The target is Sel1 from Stappiaceae, possibly a single domain of the protein.

Target sequence: MARYEVHSEELAGFGESQMSADILFQMGLDSACGRNGFTDLVTAHKWFNIAALKGNKAAVQYRKEISDEMTREEIAEAQRSAREWLSMH

Starting nanobody binder, numbered sequentially along the chain: QVQLQESGGGLVQAGGSLRLSCAASGRTSSTFTTGWFRQAPGKEREFVAAILLRSGITNYADSVKGRFTISRDNAKNTVYLQMNSLKPEDTAVYYCAAVASSSGGRRTRYWGQGTQVTVSS

Predicted complex (target, then binder):
């Protein structure tokens, strides 16, 4: 199974708020690497947390690596935001 | 302040390769990430690839995955974009962009002047 296959969840209007762990991981990469023109490590950490919980193993390592660039306050905020997101989904 | 200088653009036949370079100078120690964007005539500027300079974590636009590779040489303050299997739709001005942090926690984005890549059939 190809890991780079585009999931139609983003295009087909699945109606569910459930996102795959791989989509969440990509959202983390987008936030960390400045895809929209800004780097936001708090948001990246949040998405890597959720992706890891949903089974994306790369997110565990990437979360660890970006944590070395974050303050404790930033990590705490990312964790709080992840908990809030999970409580709604 | 950070200055970015792109190089390596040019004319190449479809299927060919080019390597772009983005050399940073000035206060480069605070630079966190560097990436590439491109703008074709009549289109909006679009993301191509980016790299976190310390960790080496990369991100790619879907249209270039498997063909382009971003890398860095931190000793030279330079980021590279290796572009393989080039297609006419890769024709664009390629811009290097970097994000740097200040002591106040602000992040500032810097842009290079752009380098033209033209892919002919």

All structures and outcomes below are computed, and none has been confirmed by experiment.

## Round 1: F32→I

F32, in the binder's CDR1, rests against target T39, L41 and E69. Set against the starting design, the F32→I variant is predicted to bind better, and it becomes the current lead. I32 only grazes target T39 and E69. Binder T33 gains a hydrogen bond to target T39, binder L52 moves from target C33 to L41, and binder S55 loses its packing against target E65. The smaller side chain probably lets its neighbors settle more favorably.

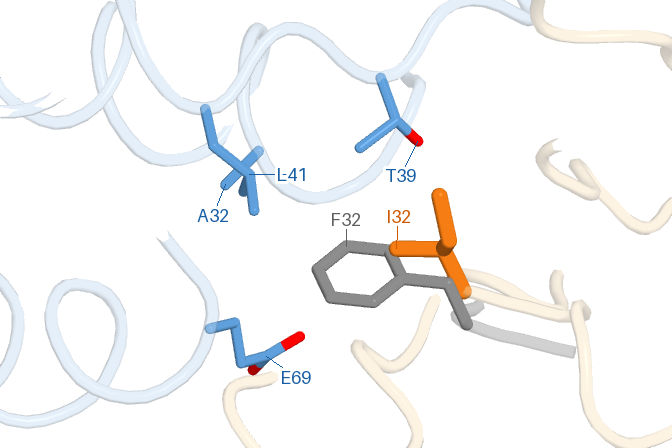
F32→I beside target A32, T39, L41 and E69, with the old side chain gray, the new one orange and target residues blue. Dashes in these pictures mark polar contacts in a single prediction; a bond that most other predictions lack is treated as absent in the text.

## Round 2: L52→I and R109→K

Binder L52, in CDR2, contacts target A32 and L41, while R109, in CDR3, lies against target G37 and hydrogen-bonds to the N36 backbone. In the double variant, the modelled association is weaker than in the current lead. I52 touches target C33 instead, and K109 bonds to the G37 backbone. New contacts, including a salt bridge from binder R54 to target E69, apparently do not compensate, though neither change can be singled out.

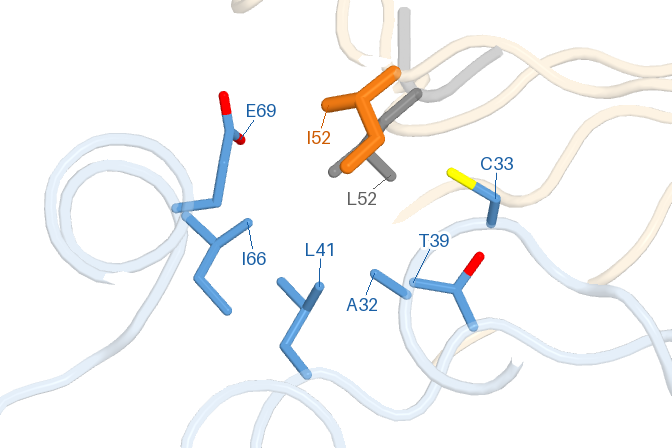
L52→I with target A32, C33, L41 and E69.

## Round 3: T33→Y and R107→L

Binder T33, in CDR1, sits against target C33 and hydrogen-bonds to T39, which the binder's CDR3 residue R107 only brushes. This variant's predicted binding is far weaker than that of the current lead, and it cannot be placed reliably on the target. Tyrosine may be too large for the threonine site, but the effect of R107→L is not separable.

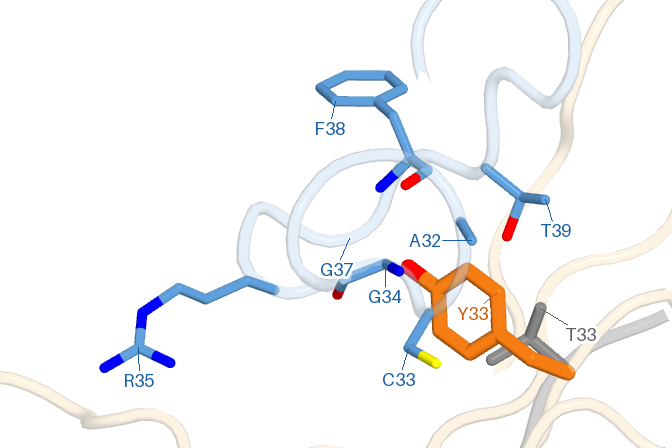
T33→Y, overlaid on the earlier pose, with target A32, C33 and T39.

## Round 4: T33→N

This change alone replaces the binder threonine that links target C33 and T39. If tested, T33→N is expected to come out behind the current lead. N33 keeps the hydrogen bond to target T39 and adds one to the A32 backbone, and binder R107 gains a salt bridge to target E74. However, the contact with target C33 disappears, as does that between binder L52 and target L41. Close nonpolar fit seems to be worth more here than the added polar bonds.

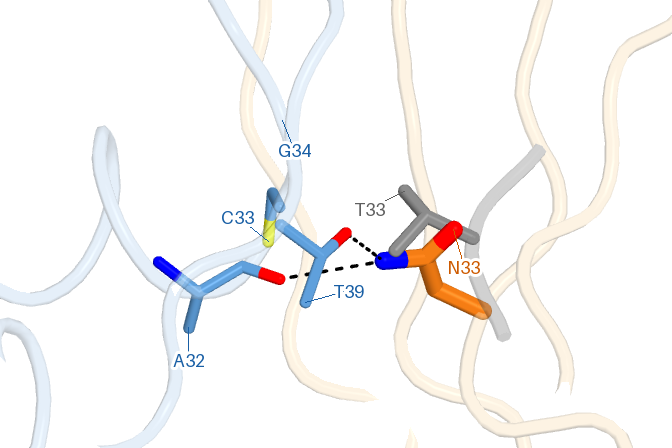
T33→N with target A32, C33, G34 and T39.

## Round 5: R109→L

Binder R109 reaches a target loop, touching G37 and bonding to the N36 backbone. With R109→L, the binder is predicted to hold the target far less avidly. L109 still touches target G37 but makes no hydrogen bond, and binder L52 leaves target L41. Exposed loop backbone favors polar partners, so a purely nonpolar side chain is probably a poor match.

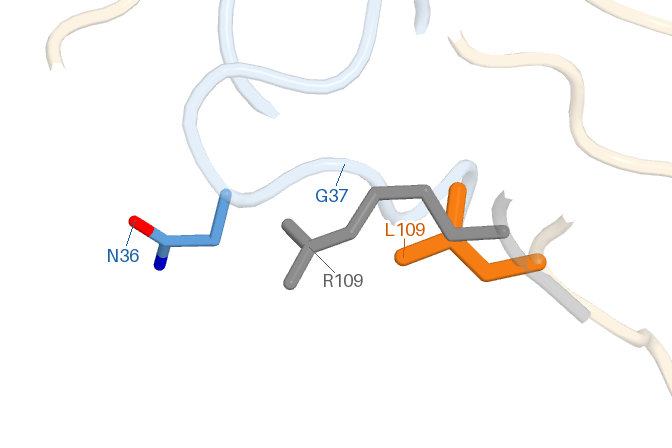
R109→L with target N36 and G37.

## Round 6: T33→D and R109→L

These changes replace the binder's hydrogen-bonding partners for target T39 and the N36 backbone, respectively. With the current lead as the baseline, they sharply lower predicted affinity, and no dependable binding geometry emerges. R109→L already incurs a large penalty alone, so the round reveals little about aspartate at position 33.

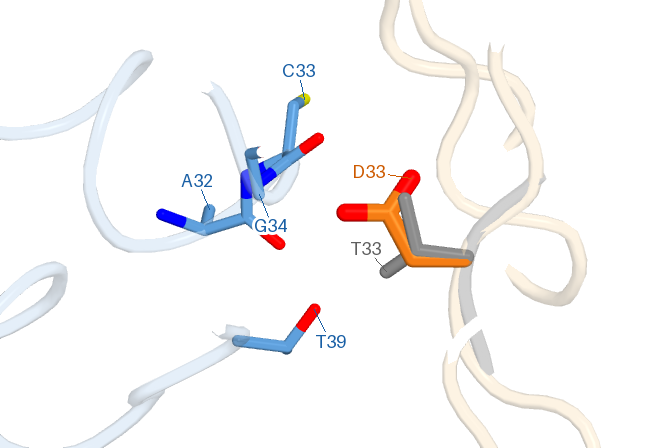
T33→D, overlaid on the earlier pose, with target A32, C33, G34 and T39.

## Round 7: N59→S

Binder N59, in CDR2, hydrogen-bonds to Q26 and D30 on a target helix and lies against L29 and C33. Compared with the current lead, the N59→S variant is predicted to bind worse. S59 retains everything except the bond to target Q26. The longer amide, able both to donate and to accept hydrogen bonds, seems better suited to spanning adjacent helical turns.

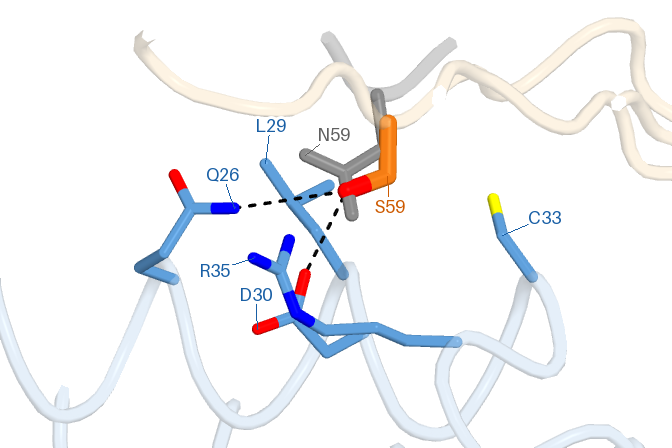
N59→S with target Q26, L29, D30 and C33.

## Round 8: A50→V and S55→Y

In the binder's CDR2, A50 meets target C33, and S55 lies at the fringe of target E65 and E69. In this variant, the computed interaction is much weaker than in the current lead, and the binder's placement is uncertain. Both changes add bulk, so crowding at either site is plausible.

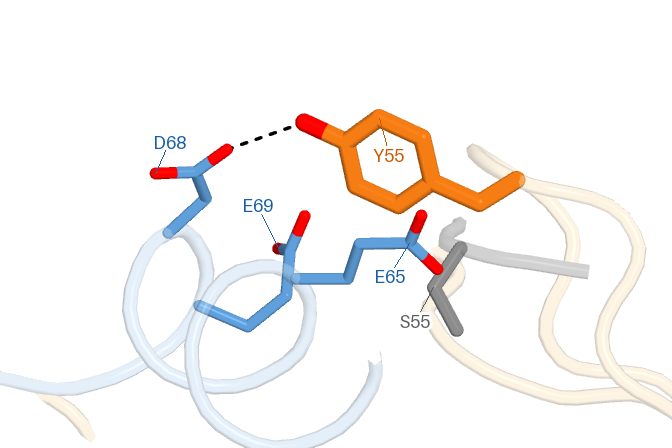
S55→Y with target E65, D68 and E69.

## Round 9: L52→Y

Binder L52 covers the nonpolar target residues A32 and L41. The predicted binding of the L52→Y variant falls far short of the current lead's, with no trustworthy model of the complex. A rigid ring tipped with a hydroxyl probably cannot fit the space that leucine fills.

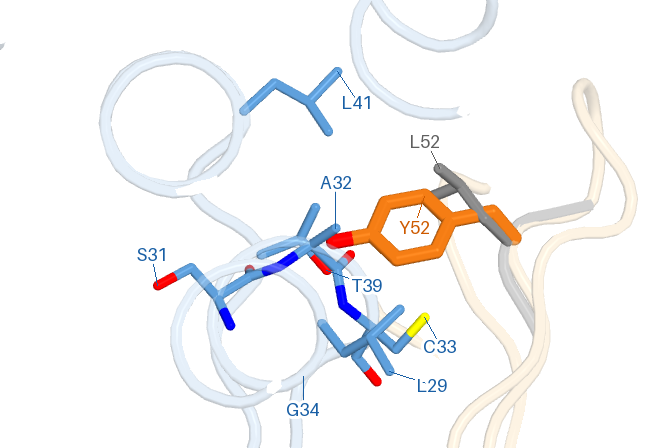
L52→Y, overlaid on the earlier pose, with target A32, C33, T39 and L41.

## Round 10: I57→Y

Binder I57, in CDR2, leans on Y62 in a target helix. The I57→Y variant is expected to finish far behind the current lead, and its position on the target is unresolved. Although aromatic rings can stack, there may be too little room for another beside target Y62.

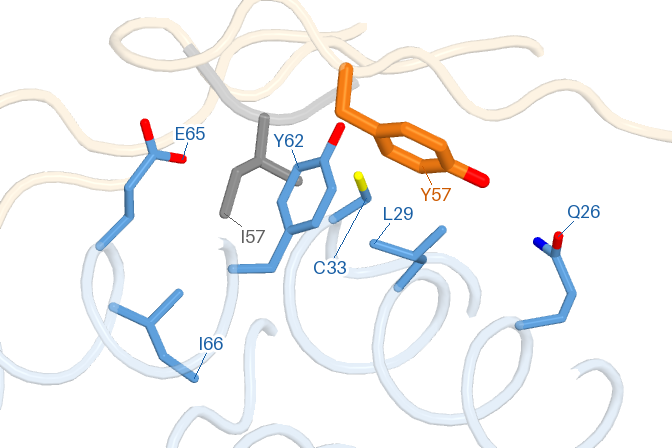
I57→Y with target L29, C33, Y62 and I66.

## Round 11: L52→N

Here the binder leucine against target A32 and L41 gives way to a polar residue of similar size. With L52→N, the binder is predicted to engage the target much less avidly, and it adopts no well-defined orientation. Burying an amide against nonpolar side chains is likely costly. Together with the tyrosine result, this suggests that both size and hydrophobicity matter at this position.

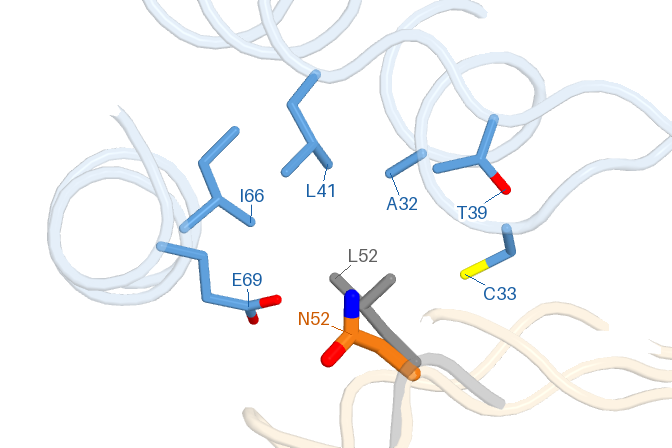
L52→N, overlaid on the earlier pose, with target A32, C33, L41 and I66.

## Round 12: R54→K and R107→Q

Binder R54, in CDR2, contacts target E69, while R107 makes only glancing contact with target T39. Relative to the current lead, the pair raises predicted affinity, and both changes are carried forward. K54 stays against target E69. Q107 settles on target F38 and T39 and hydrogen-bonds to the T39 backbone, and binder I32 moves closer to T39. The added grip on the loop is a plausible explanation, but neither change is tested alone.

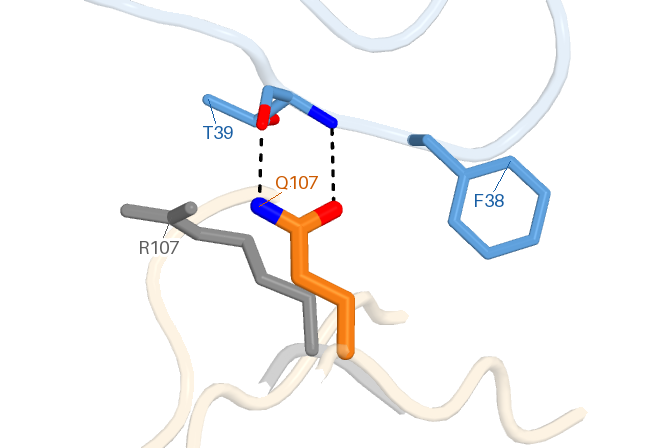
R107→Q with target F38 and T39.

## Round 13: I57→L

In the updated lead, binder I57 touches target C33 as well as Y62. Measured against that design computationally, the I57→L variant binds worse. L57 keeps these partners and adds target L29 and F48, while binder R109 loses its bond to the target N36 backbone. The broader contact may come with a slight displacement of the binder, although the contacts do not settle the cause.

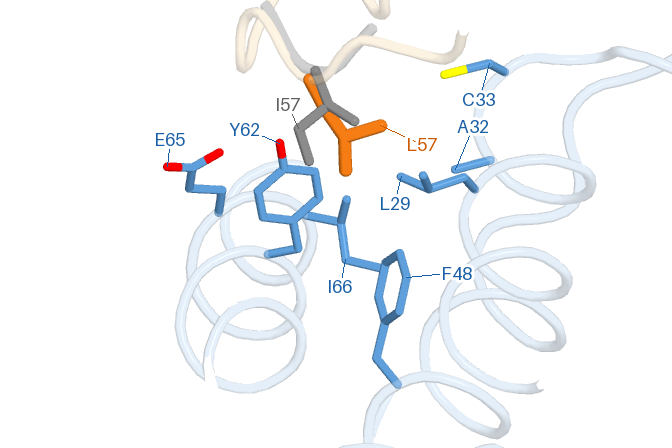
I57→L with target L29, C33, F48 and Y62.

## Round 14: A50→F and I57→K

Binder A50 and I57 both contact target C33, and I57 also meets Y62. In the double variant, predicted binding is far weaker than in the current lead, and no credible complex is obtained. Phenylalanine could overfill the alanine site, lysine could bury a charge among nonpolar groups, or both.

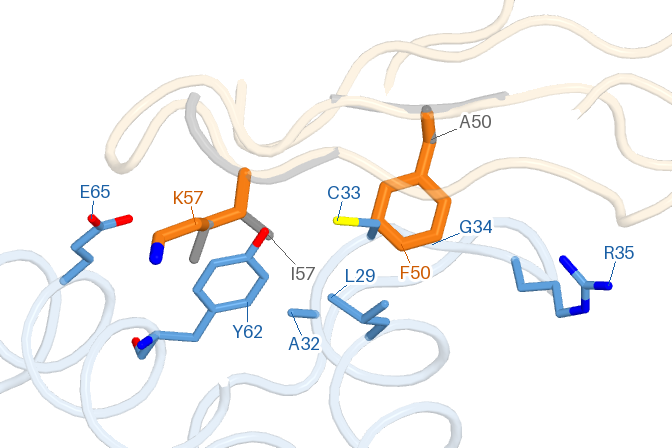
I57→K and A50→F, overlaid on the earlier pose, with target L29, A32, C33 and Y62.

## Round 15: V99→D

Binder V99, in CDR3, rests on F38 in the target loop. The V99→D variant's computed binding is stronger than that of the current lead, which it replaces. D99 contacts target F38 and T39 and hydrogen-bonds to both the backbone and the side chain of T39. Binder R109 shifts from target N36 to bond with the backbone of G34 and G37, while binder I32 eases away from target T39. A short carboxylate seems well placed to accept hydrogen bonds that valine's side chain cannot.

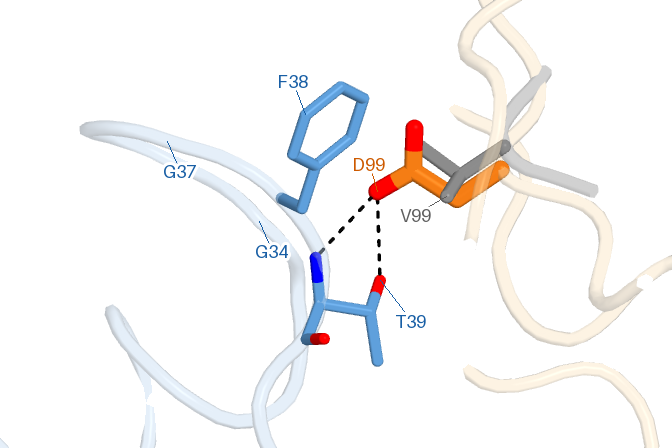
V99→D with target G34, G37, F38 and T39.

## Round 16: D99→T

Binder D99 now lies against target F38 and is hydrogen-bonded to T39. If tested, D99→T is predicted to trail the current lead. T99 only skims these residues and forms no hydrogen bond with them, while binder R109 loses contact with target F38. Polarity alone appears insufficient, since threonine lacks aspartate's reach and charge.

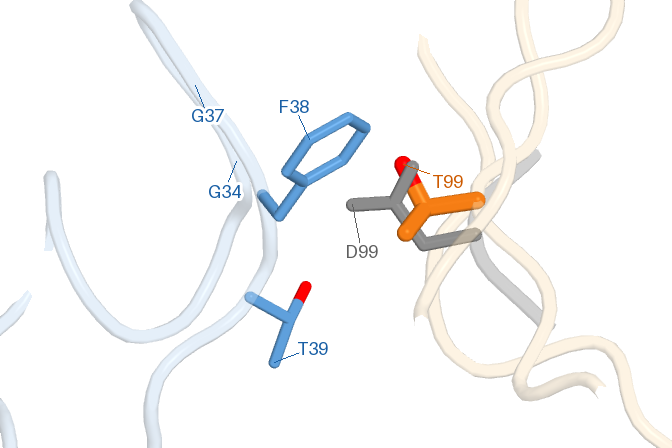
D99→T with target G34, G37, F38 and T39.

## Round 17: R109→Y

Binder R109 currently bonds to the backbone of target G34 and G37 and lies against F38. With R109→Y, the binder is expected to bind less avidly. Y109 preserves these interactions and adds packing against target G37, but binder D99 loses its packing on target T39, and binder L52 trades target A32 for E69. The ring may disturb the surrounding fit, or arginine's charge may matter in itself.

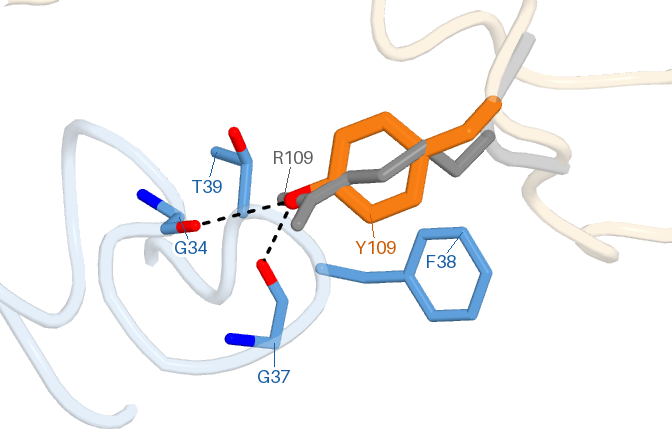
R109→Y with target G34, G37, F38 and T39.

## Round 18: N59→P and D99→Y

Binder N59 hydrogen-bonds to target Q26 and D30, and D99 does so to target T39. Against the current lead, changing both greatly lowers predicted affinity and leaves the binding mode undetermined. Proline removes the amide and constrains the backbone, while tyrosine replaces a compact carboxylate with a large ring. Either could account for the loss.

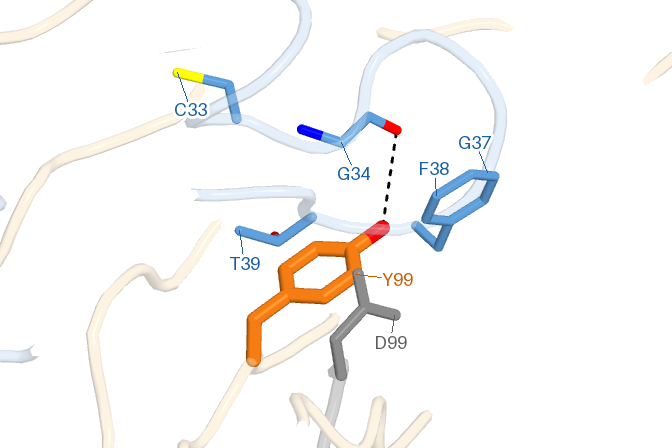
D99→Y, overlaid on the earlier pose, with target G37, F38 and T39.

## Round 19: D99→E

This change keeps the charge of binder D99, the partner of target F38 and T39, and lengthens it by a methylene. Compared with the current lead, the D99→E variant is predicted to bind worse. E99 makes the same contacts and hydrogen bonds, so these do not explain the difference. A longer, more flexible side chain may pay more to hold the same position.

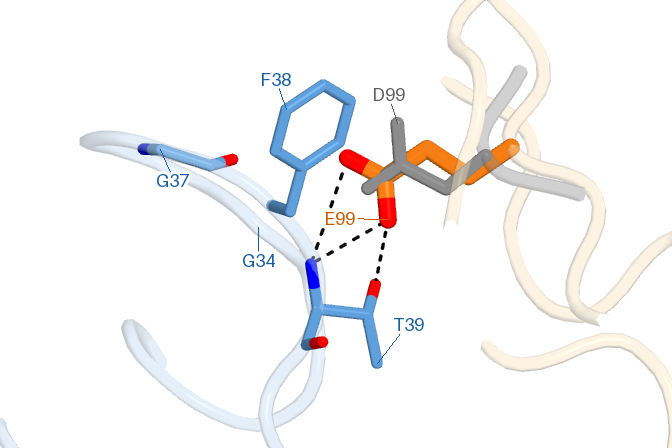
D99→E with target G34, G37, F38 and T39.

## The final design and the target's preferences

The best design overall is the lead from round 15, carrying F32→I, R54→K, V99→D and R107→Q. It is predicted to bind far better than the starting nanobody, and its interface is modelled with confidence.

Final sequence: QVQLQESGGGLVQAGGSLRLSCAASGRTSSTITTGWFRQAPGKEREFVAAILLKSGITNYADSVKGRFTISRDNAKNTVYLQMNSLKPEDTAVYYCAADASSSGGRQTRYWGQGTQVTVSS

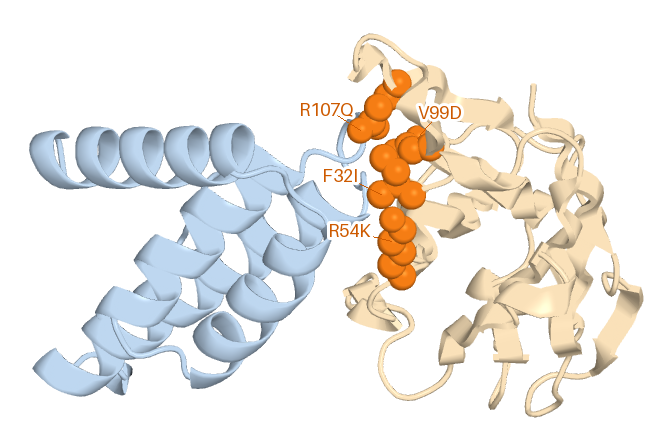
The final complex, with the target pale blue, the binder pale orange and side chains that differ from the start shown as orange spheres.

On the target's helices, the predictions favor compact, closely fitting binder side chains: A50 and T33 against target C33, L52 against target A32 and L41, and I57 against target Y62. An amide at binder position 59 serves target Q26 and D30, and isoleucine is preferred to phenylalanine at binder position 32.

On the target loop from G34 to T39, they favor polar groups that meet the backbone and the T39 hydroxyl. Binder T33 and D99 bond to target T39, and R109 to the backbone of G34 and G37, with framework F47 resting on target R35. Binder Q107, on target F38 and T39, and K54, on target E69, are supported only as a pair.

The predictions argue against tyrosine at binder positions 52 and 57, a polar amide at 52 and a nonpolar residue such as leucine at 109. Enlarging A50 is suspect, though it is tried only alongside other changes. Even conservative replacements such as I57→L and D99→E lower predicted affinity while keeping or adding contacts, so exact length and shape appear to matter more to this target than the extent of contact.